# Mutating a minibinder against RuvC

The target was the crossover junction endodeoxyribonuclease RuvC from Teredinibacter turnerae.

Target sequence: MPLILGVDPGSRKMGYGIINATGSRLGYVASGVVRIPQPLLVADCLAERLKVIFDSLSEIIEQYQPQEFAIENVFMAKSAGSALKLGQARGAAIVAAVNKDLPVSEYEARKVKQAVVGTGAADKLQVQHMVCTLLKLSKAPAEDAADALAVAICHANSQQNLIRMAGARRYRRGRTV

Starting binder sequence: QYRYSRYDDKPLQQDAEIRALMAAVRSATDERERRRLERKLVRHYLKLEREGKVRPGIEVMEQ

Folding the sequences together gives this model.
């Protein structure tokens, strides 16, 4: 049963979520937030912040032993400076996964929203609500953790769709051959 | 030896030099002085981390 690590990248904090996916069944395993220490945010020191992200995700991967890694792709932020810092944090997260030999999948925000809520235009409350419903949570996770769980759910749905399509292709080919 | 770090910022909140340096960086108006204070802040933070007095990391959500 594959464990999927989903990540919501952030330059000040980064959400993570781990789910168990079996066919169409989803199970909650863990979630939380990687937090950058305030001194490193106040000093705005890139290298040390990226090291915190890399080390923390490496520890999460060692603890939970996920088989797959999914991360949200980022296209726009409010400013060019914010977009750059987000991309740097995202890069550190990807390298942590690659360094632990995890396959990396990337998903656009609209695809994540479509997978979880059914519309690419979903707002944050709709995403958080559907994460709780799909994973049968009694208490809503923090926003960043819920967003990361949504990425993991999106990945699980995408893999399930590929399995169904591969089965259908083999069935049709068998009949026409 | 523990390999999993849990987020705990109490040692940072209680360290007087960290608090003073953060306040000084935030209030600095001269760019050269600000950069000097920033380097001092990072150096002190990394010292505390090497000494095991602080642990950056992971806040786990309970369900």
């Amino acid at each position: 049963m594959p464990l999927i690590l989903g990540v919501d990248p952030g330059s000040r904090k980064m959400g993570y979520g781990i789910i168990n996916a079996t066919g169409s069944r989803l199970g909650y395993v863990a979630s939380g937030v990687v937090r950058i220490p305030q001194p490193l945010l106040v000093a705005d020191c890139l290298a040390e912040r990226l090291k915190v992200i890399f080390d923390s995700l490496s520890e999460i991967i060692e603890q939970y032993q996920p088989q797959e890694f999914a991360i949200e792709n980022v296209f726009m932020a409010k400013s060019a400076g914010s977009a750059l810092k987000l991309g740097q944090a995202r890069g550190a997260a990807i390298v942590a996964a690659v360094n632990k030999d995890l396959p990396v999948s990337e998903y656009e925000a609209r695809k994540v929203k479509q997978a979880v809520v059914g519309t690419g235009a979903a707002d944050k409350l709709q995403v958080q609500h559907m994460v709780c419903t799909l994973l049968k949570l009694s208490k809503a996770p923090a926003e960043d953790a819920a967003d990361a769980l949504a990425v993991a759910i999106c990945h699980a749905n995408s893999q399930q769709n590929l399995i169904r399509m591969a089965g259908a292709r083999r069935y049709r080919r068998g009949r026409t051959v | 030896q523990y390999r999993y770090s849990r987020y705990d910022d109490k040692p940072l909140q209680q360290d007087a030099e960290i608090r003073a340096l953060m306040a000084a960086v935030r209030s600095a108006t001269d760019e050269r002085e600000r950069r000097r204070l920033e380097r001092k802040l990072v150096r002190h933070y990394l010292k505390l981390e090497r000494e095991g007095k602080v642990r950056p990391g992971i806040e786990v959500m309970e369900q």

All structures and outcomes described here come from prediction rather than measurement.

## R3K and R26L

The first candidate combined R3K in the binder's first strand with R26L in its second helix, and ranked about level with the starting design. R3 had only grazed target E59, and K3 made no lasting contact. L26 lay against target V42 as the arginine had, suggesting that this contact needed no positive charge. Neither mutation was kept.

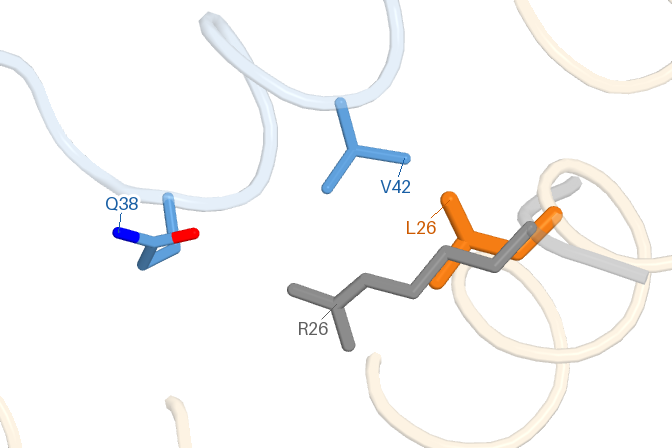
R26L beside target Q38 and V42, with the old side chain in gray, the new one in orange and target residues in blue. Throughout, dashed lines are the polar contacts of just the one model drawn; the discussion ignores those that don't recur across predictions.

## E59K

E59K, in the binder's second strand, was predicted to diminish binding and was dropped. The glutamate had rested against target R35 and formed a salt bridge with it. Lysine preserved the backbone hydrogen bond to target V33 but lost both interactions with R35, plausibly because the two side chains were now positive. Further along, binder M61 left target A142 and binder Q63 left target L137.

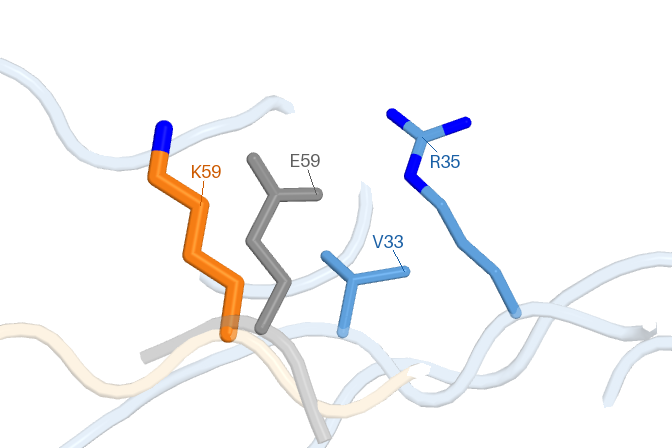
Binder mutation E59K with target V33 and R35.

## R26D and M61G

Pairing R26D in the second helix with M61G in the second strand gave a lower-ranking candidate, so the starting design stood. The short D26 no longer reached target V42. G61 retained the backbone hydrogen bond to target S31 but, lacking a side chain, gave up methionine's packing against target S31, G32 and A142. Either loss could have been responsible.

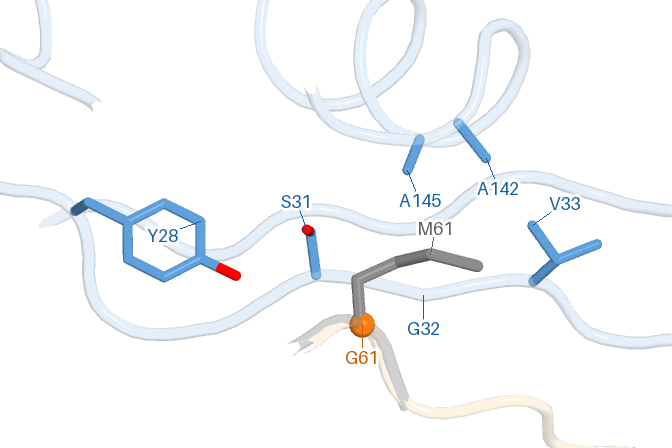
M61G among target residues including S31, G32 and A142.

## Y7L and I58H

The loop mutation Y7L and the second-strand mutation I58H together left the ranking essentially unchanged, and were not retained. L7 lost tyrosine's contact with target R35. I58 had nestled against target Y16, S56 and I60; histidine exchanged S56 for V34 and added a hydrogen bond to Y16. Other contacts shifted too, with binder Y2 and M61 reaching target Y28 while M61 lost its packing against target S31 and A142. Gains and losses may have cancelled.

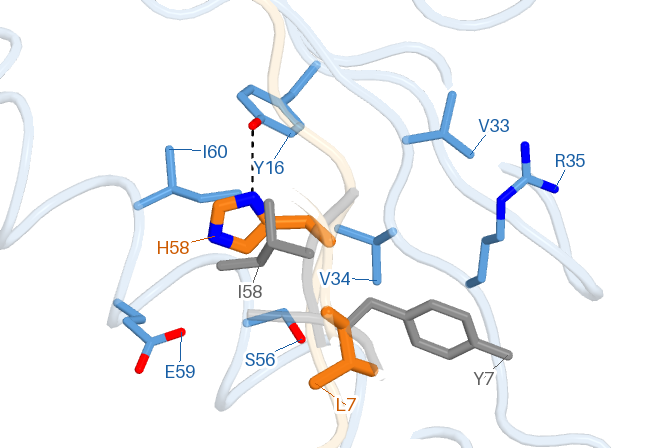
I58H and Y7L with target residues including Y16, V34, R35, S56 and I60.

## M22L

M22L, in the second helix, was expected to leave affinity much as it was. Methionine had spanned target Q38, P39 and V42, whereas leucine touched only V42, and binder R26 lost its own contact with that valine. This edge of the helix apparently tolerated a smaller footprint. M22 stayed.

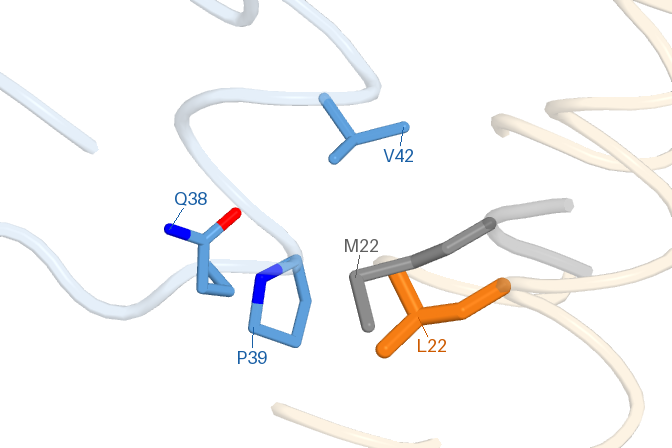
M22L facing target Q38, P39 and V42.

## V42I

With V42I in the binder's third helix, the candidate ranked about the same. Isoleucine kept valine's contacts with target C45 and E48 and, being one carbon larger, also reached target A43. The added contact brought no evident benefit, and the mutation was set aside.

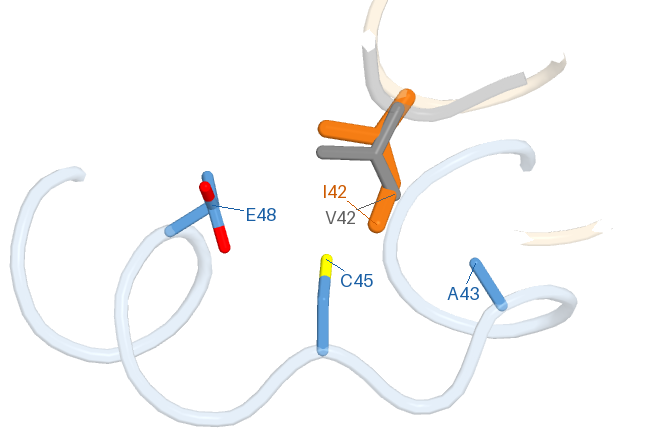
Binder mutation V42I next to target A43, C45 and E48.

## D9V and Y45L

D9V in a loop and Y45L in the third helix ranked far worse together and were discarded. Neither residue at position 9 engaged the target consistently. Y45 had covered target P37, P39 and L40, but leucine missed P37, and binder Y7 also came away from target R35. Aromatic rings stack well against prolines, making Y45L a plausible cause, although its effect was not separated from that of D9V.

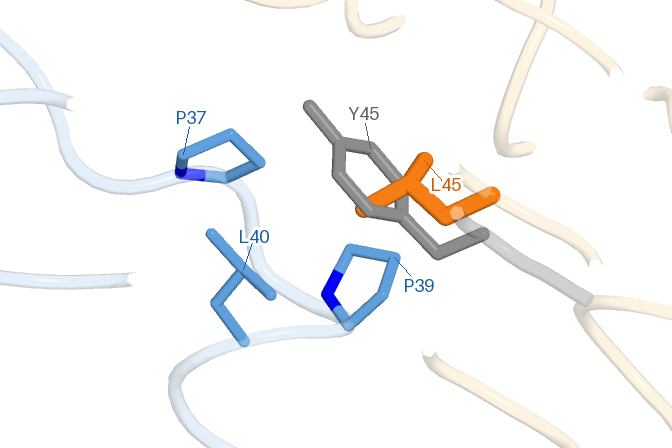
Y45L against target P37, P39 and L40.

## E59Y

Placing tyrosine in the binder's second strand, E59Y, was expected to reduce affinity. The salt bridge and packing with target R35 disappeared, as did the backbone hydrogen bond to target V33, leaving the tyrosine just brushing target Y16 and V33. A bulky, neutral ring seemed a poor substitute for an acid beside this arginine. The starting design remained the best design so far.

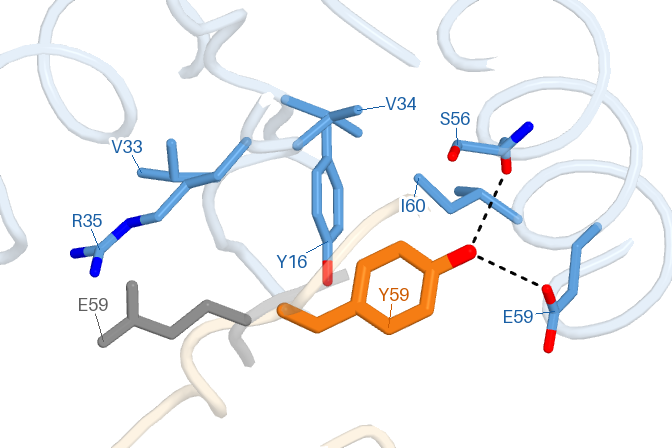
Binder mutation E59Y with nearby target residues, including Y16, V33 and R35.

## E59D

E59D, at the same strand position, ranked higher and became the best design so far. Aspartate kept the salt bridge to target R35 and the backbone bond to target V33, while its backbone gained a hydrogen bond to target Y16. Binder E62 also bonded to target Y64, and M61 shifted its packing from target S31 and A142 to Y28. Binder positions 7 and 59 both stopped packing against R35. The shorter acid may have let the strand settle differently while preserving the charge pair that lysine and tyrosine had lost.

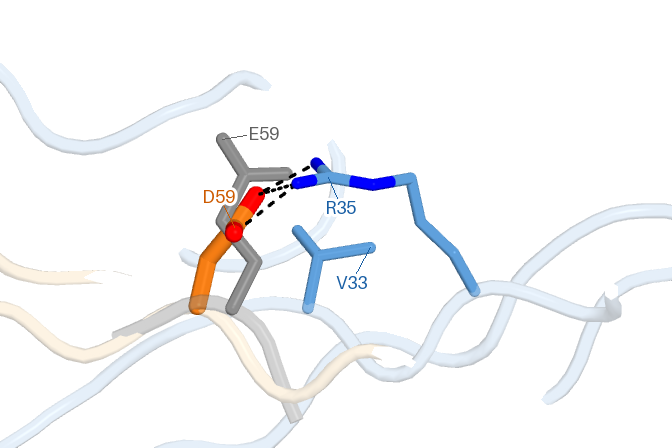
Binder mutation E59D alongside target V33 and R35.

## L41F and I58V

Added to the E59D design, L41F in the third helix and I58V in the second strand were predicted to diminish binding sharply. L41 had sat against target P39 and V42, and I58 against target Y16, S56 and I60. The candidate could not be placed reliably on the target, so no new contacts could explain the result. Crowding by phenylalanine and a gap left by valine were both possibilities. Neither mutation went forward.

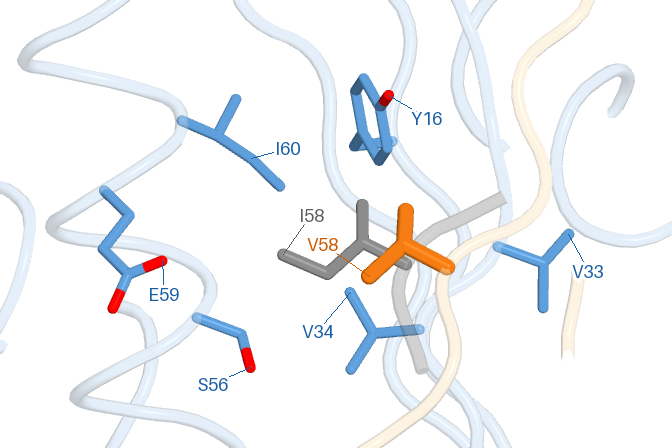
I58V with target residues including Y16, S56 and I60.

## L46M

The third-helix mutation L46M made no appreciable difference to the ranking and was not adopted. Leucine had leaned on target E48, which the more flexible methionine only skimmed. That contact between a nonpolar and a charged side chain probably contributed little.

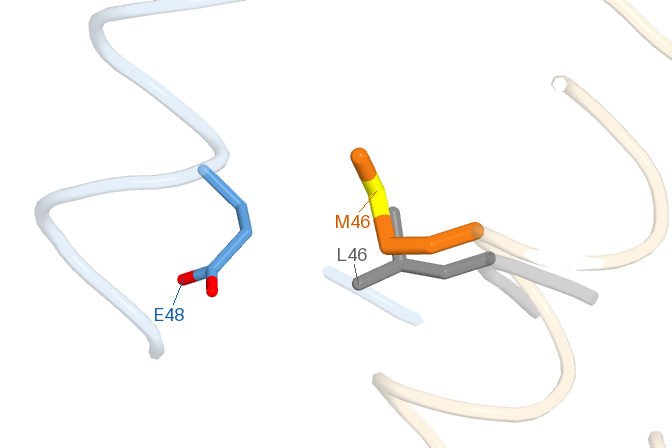
L46M near target E48.

## P56V

P56V, in the loop leading into the second strand, ranked lower. Proline had touched target P37 and V52, and valine held only P37. Binder Y7 regained target R35, but the contacts with target Y16, Y28 and Y64 that had arrived with E59D vanished. Proline restricts the backbone, so it may have helped position the strand that followed. P56 was retained.

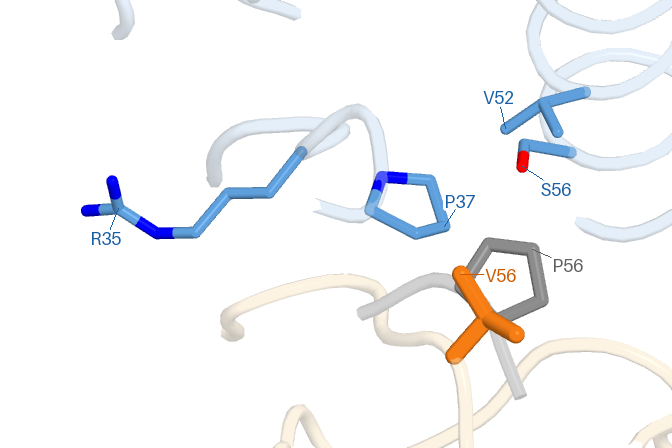
P56V amid target R35, P37, V52 and S56.

## M22V

Predicted binding was little changed by M22V in the second helix. Valine maintained contact with target Q38 and V42 but not P39, and binder R26 again parted from target V42. Together with M22L, this suggested that several aliphatic side chains could serve here. The best design so far still carried only E59D.

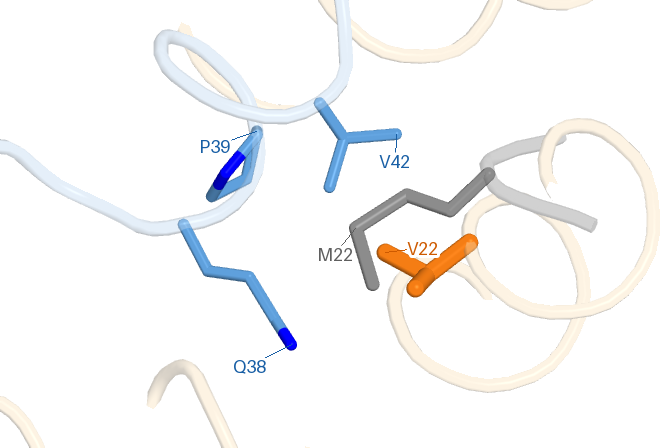
M22V opposite target Q38, P39 and V42.

## K10S and V60T

K10S in the first helix and V60T in the second strand were together expected to enhance affinity, and both joined E59D in the best design so far. Position 10 had no persistent target contact before or after. V60 had lain at the fringe of target Y16, S31 and Y64; threonine, similar in shape but bearing a hydroxyl, hydrogen-bonded to Y16. That bond offered the most direct explanation, though a contribution from K10S could not be excluded.

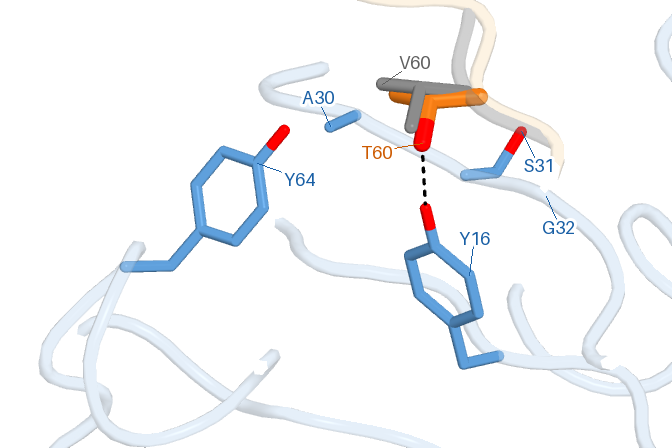
V60T with target residues including Y16, S31 and Y64.

## L12Y

The candidate carrying L12Y in the first helix ranked worse and was dropped. Leucine had touched target P39, while tyrosine extended across P37, Q38 and P39 and hydrogen-bonded to the Q38 backbone. Binder L41 gained target A43, but binder V42 lost target L40 and P56 lost target P37. The larger ring may have displaced its neighbours, though the contacts did not clearly account for the decline.

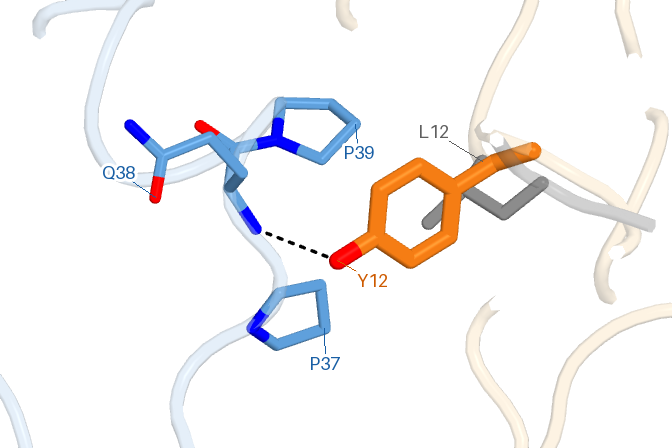
L12Y beside target P37, Q38 and P39.

## R55H and D59K

Combining R55H in the loop before the second strand with D59K within it was expected to reduce affinity greatly. Salt bridges were lost between binder R55 and target E59 and between binder D59 and target R35, although the backbone bond to target V33 survived. Binder Y2 also detached from target L137, S138 and K139. The result agreed with the earlier lysine at position 59, but each mutation's share was unknown. Both were rejected.

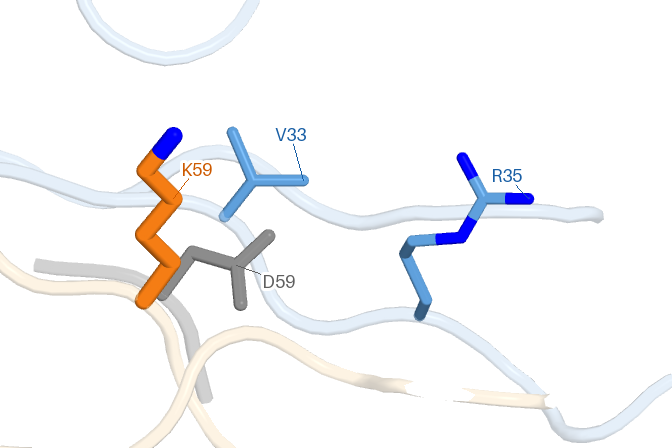
D59K next to target V33 and R35.

## E49K

E49K, in the third helix, ranked on a par with the best design so far and was not kept. Glutamate had no regular target partner, whereas lysine came close to the similarly charged target K51. Binder Y7 gained packing with target R35, while binder V42 lost target L40 and P56 lost target P37 and V52. The possible repulsion seemed to cost little, perhaps because surrounding water screened it.

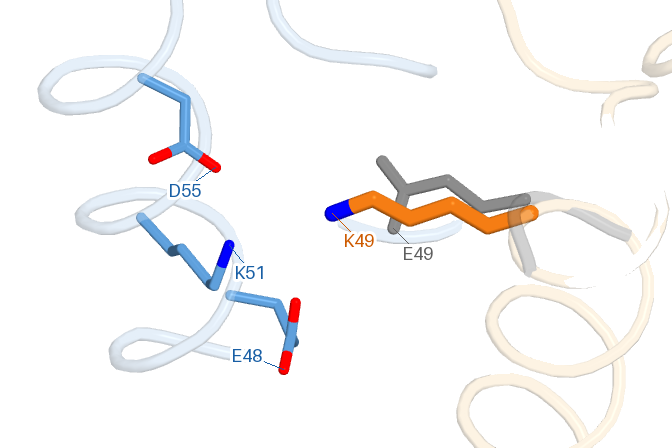
E49K near target E48, K51 and D55.

## G57M

At the start of the second strand, G57M was predicted to boost binding and was carried forward. Glycine had offered only a backbone hydrogen bond to target R35. Methionine preserved that bond and laid its side chain against target R35 and P37, probably covering nonpolar surface on the arginine's stem and the proline ring. Binder P56 moved from target P37 and V52 to S56. The gain came despite binder V42 losing target L40 and binder E49 approaching another acid, target D55.

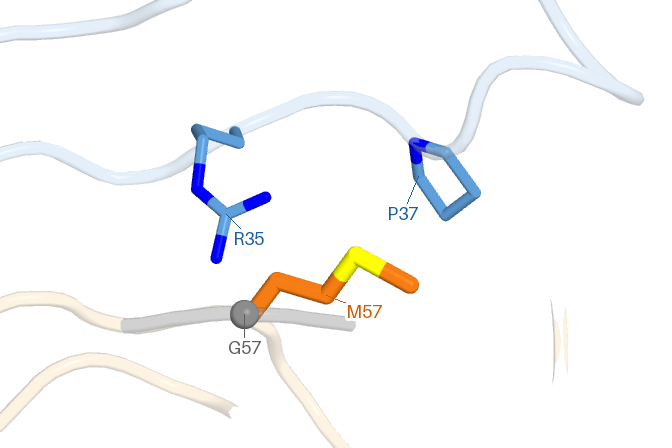
G57M against target R35 and P37.

## Y2L and Y7D

The loop mutations Y2L and Y7D ranked far lower than the G57M design and were discarded. Y2 had packed against target Y28, L137 and K139 and hydrogen-bonded to the S138 backbone, while the backbone of Y7 had bonded to target R35. Neither replacement held on to the target. Binder D9 also lost its salt bridge to R35, and some new packing by P56 and I58, along with fewer like-charge encounters, did not compensate. Losing the broad Y2 contact was a likely cause, but neither mutation was tested alone.

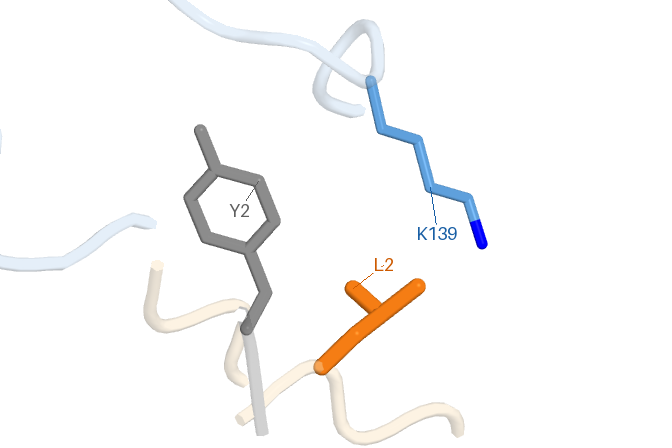
Y2L near target K139, with the old binder laid onto the new pose.

## The final design and what RuvC wants from a binder

The best design overall carried K10S, G57M, E59D and V60T. It ranked far better than the start, with a confidently predicted interface.

Final binder sequence: QYRYSRYDDSPLQQDAEIRALMAAVRSATDERERRRLERKLVRHYLKLEREGKVRPMIDTMEQ

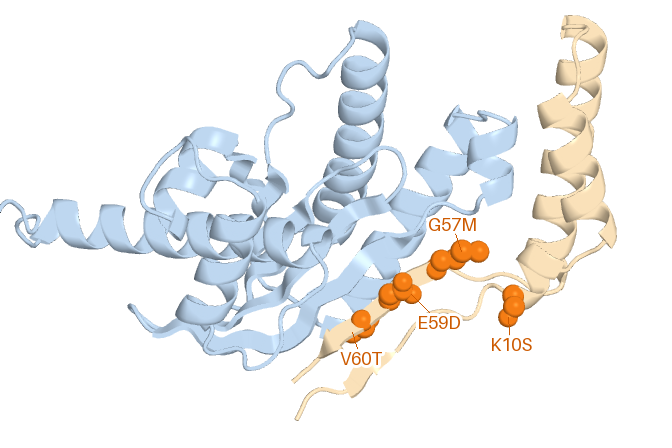
The whole final complex, with the target in pale blue, the binder in pale orange and side chains that differ from the start as orange spheres.

The predictions favored a binder strand whose backbone paired with target V29, S31, V33 and R35. Along it, they preferred methionine to glycine at binder position 57 and an acid at 59 to meet target R35, with aspartate ahead of glutamate. Position 58 accommodated isoleucine or, alongside Y7L, histidine. A small hydroxyl-bearing residue at 60 appeared to suit target Y16, though it was tested only with K10S. Just before the strand, proline at 56 was preferred to valine.

A second, largely nonpolar contact placed binder L12, L41 and Y45 around target P39. Paired mutations tentatively supported keeping leucine at 41 and an aromatic ring at 45, as well as tyrosine at 2 near target Y28, arginine at 55 opposite target E59, and a substantial nonpolar side chain at 61. Binder positions 22, 26, 42 and 46 accepted other nonpolar residues without predicted gain.

The predictions argued against lysine or tyrosine at binder position 59, tyrosine at 12, and the combinations that removed the tyrosines at 2 and 7 or at 45, or reshaped 41 and 58 together. Extra contacts alone did not ensure a higher ranking: every favored candidate adjusted a side chain on the pairing strand while preserving its backbone bonding and the acid facing target R35.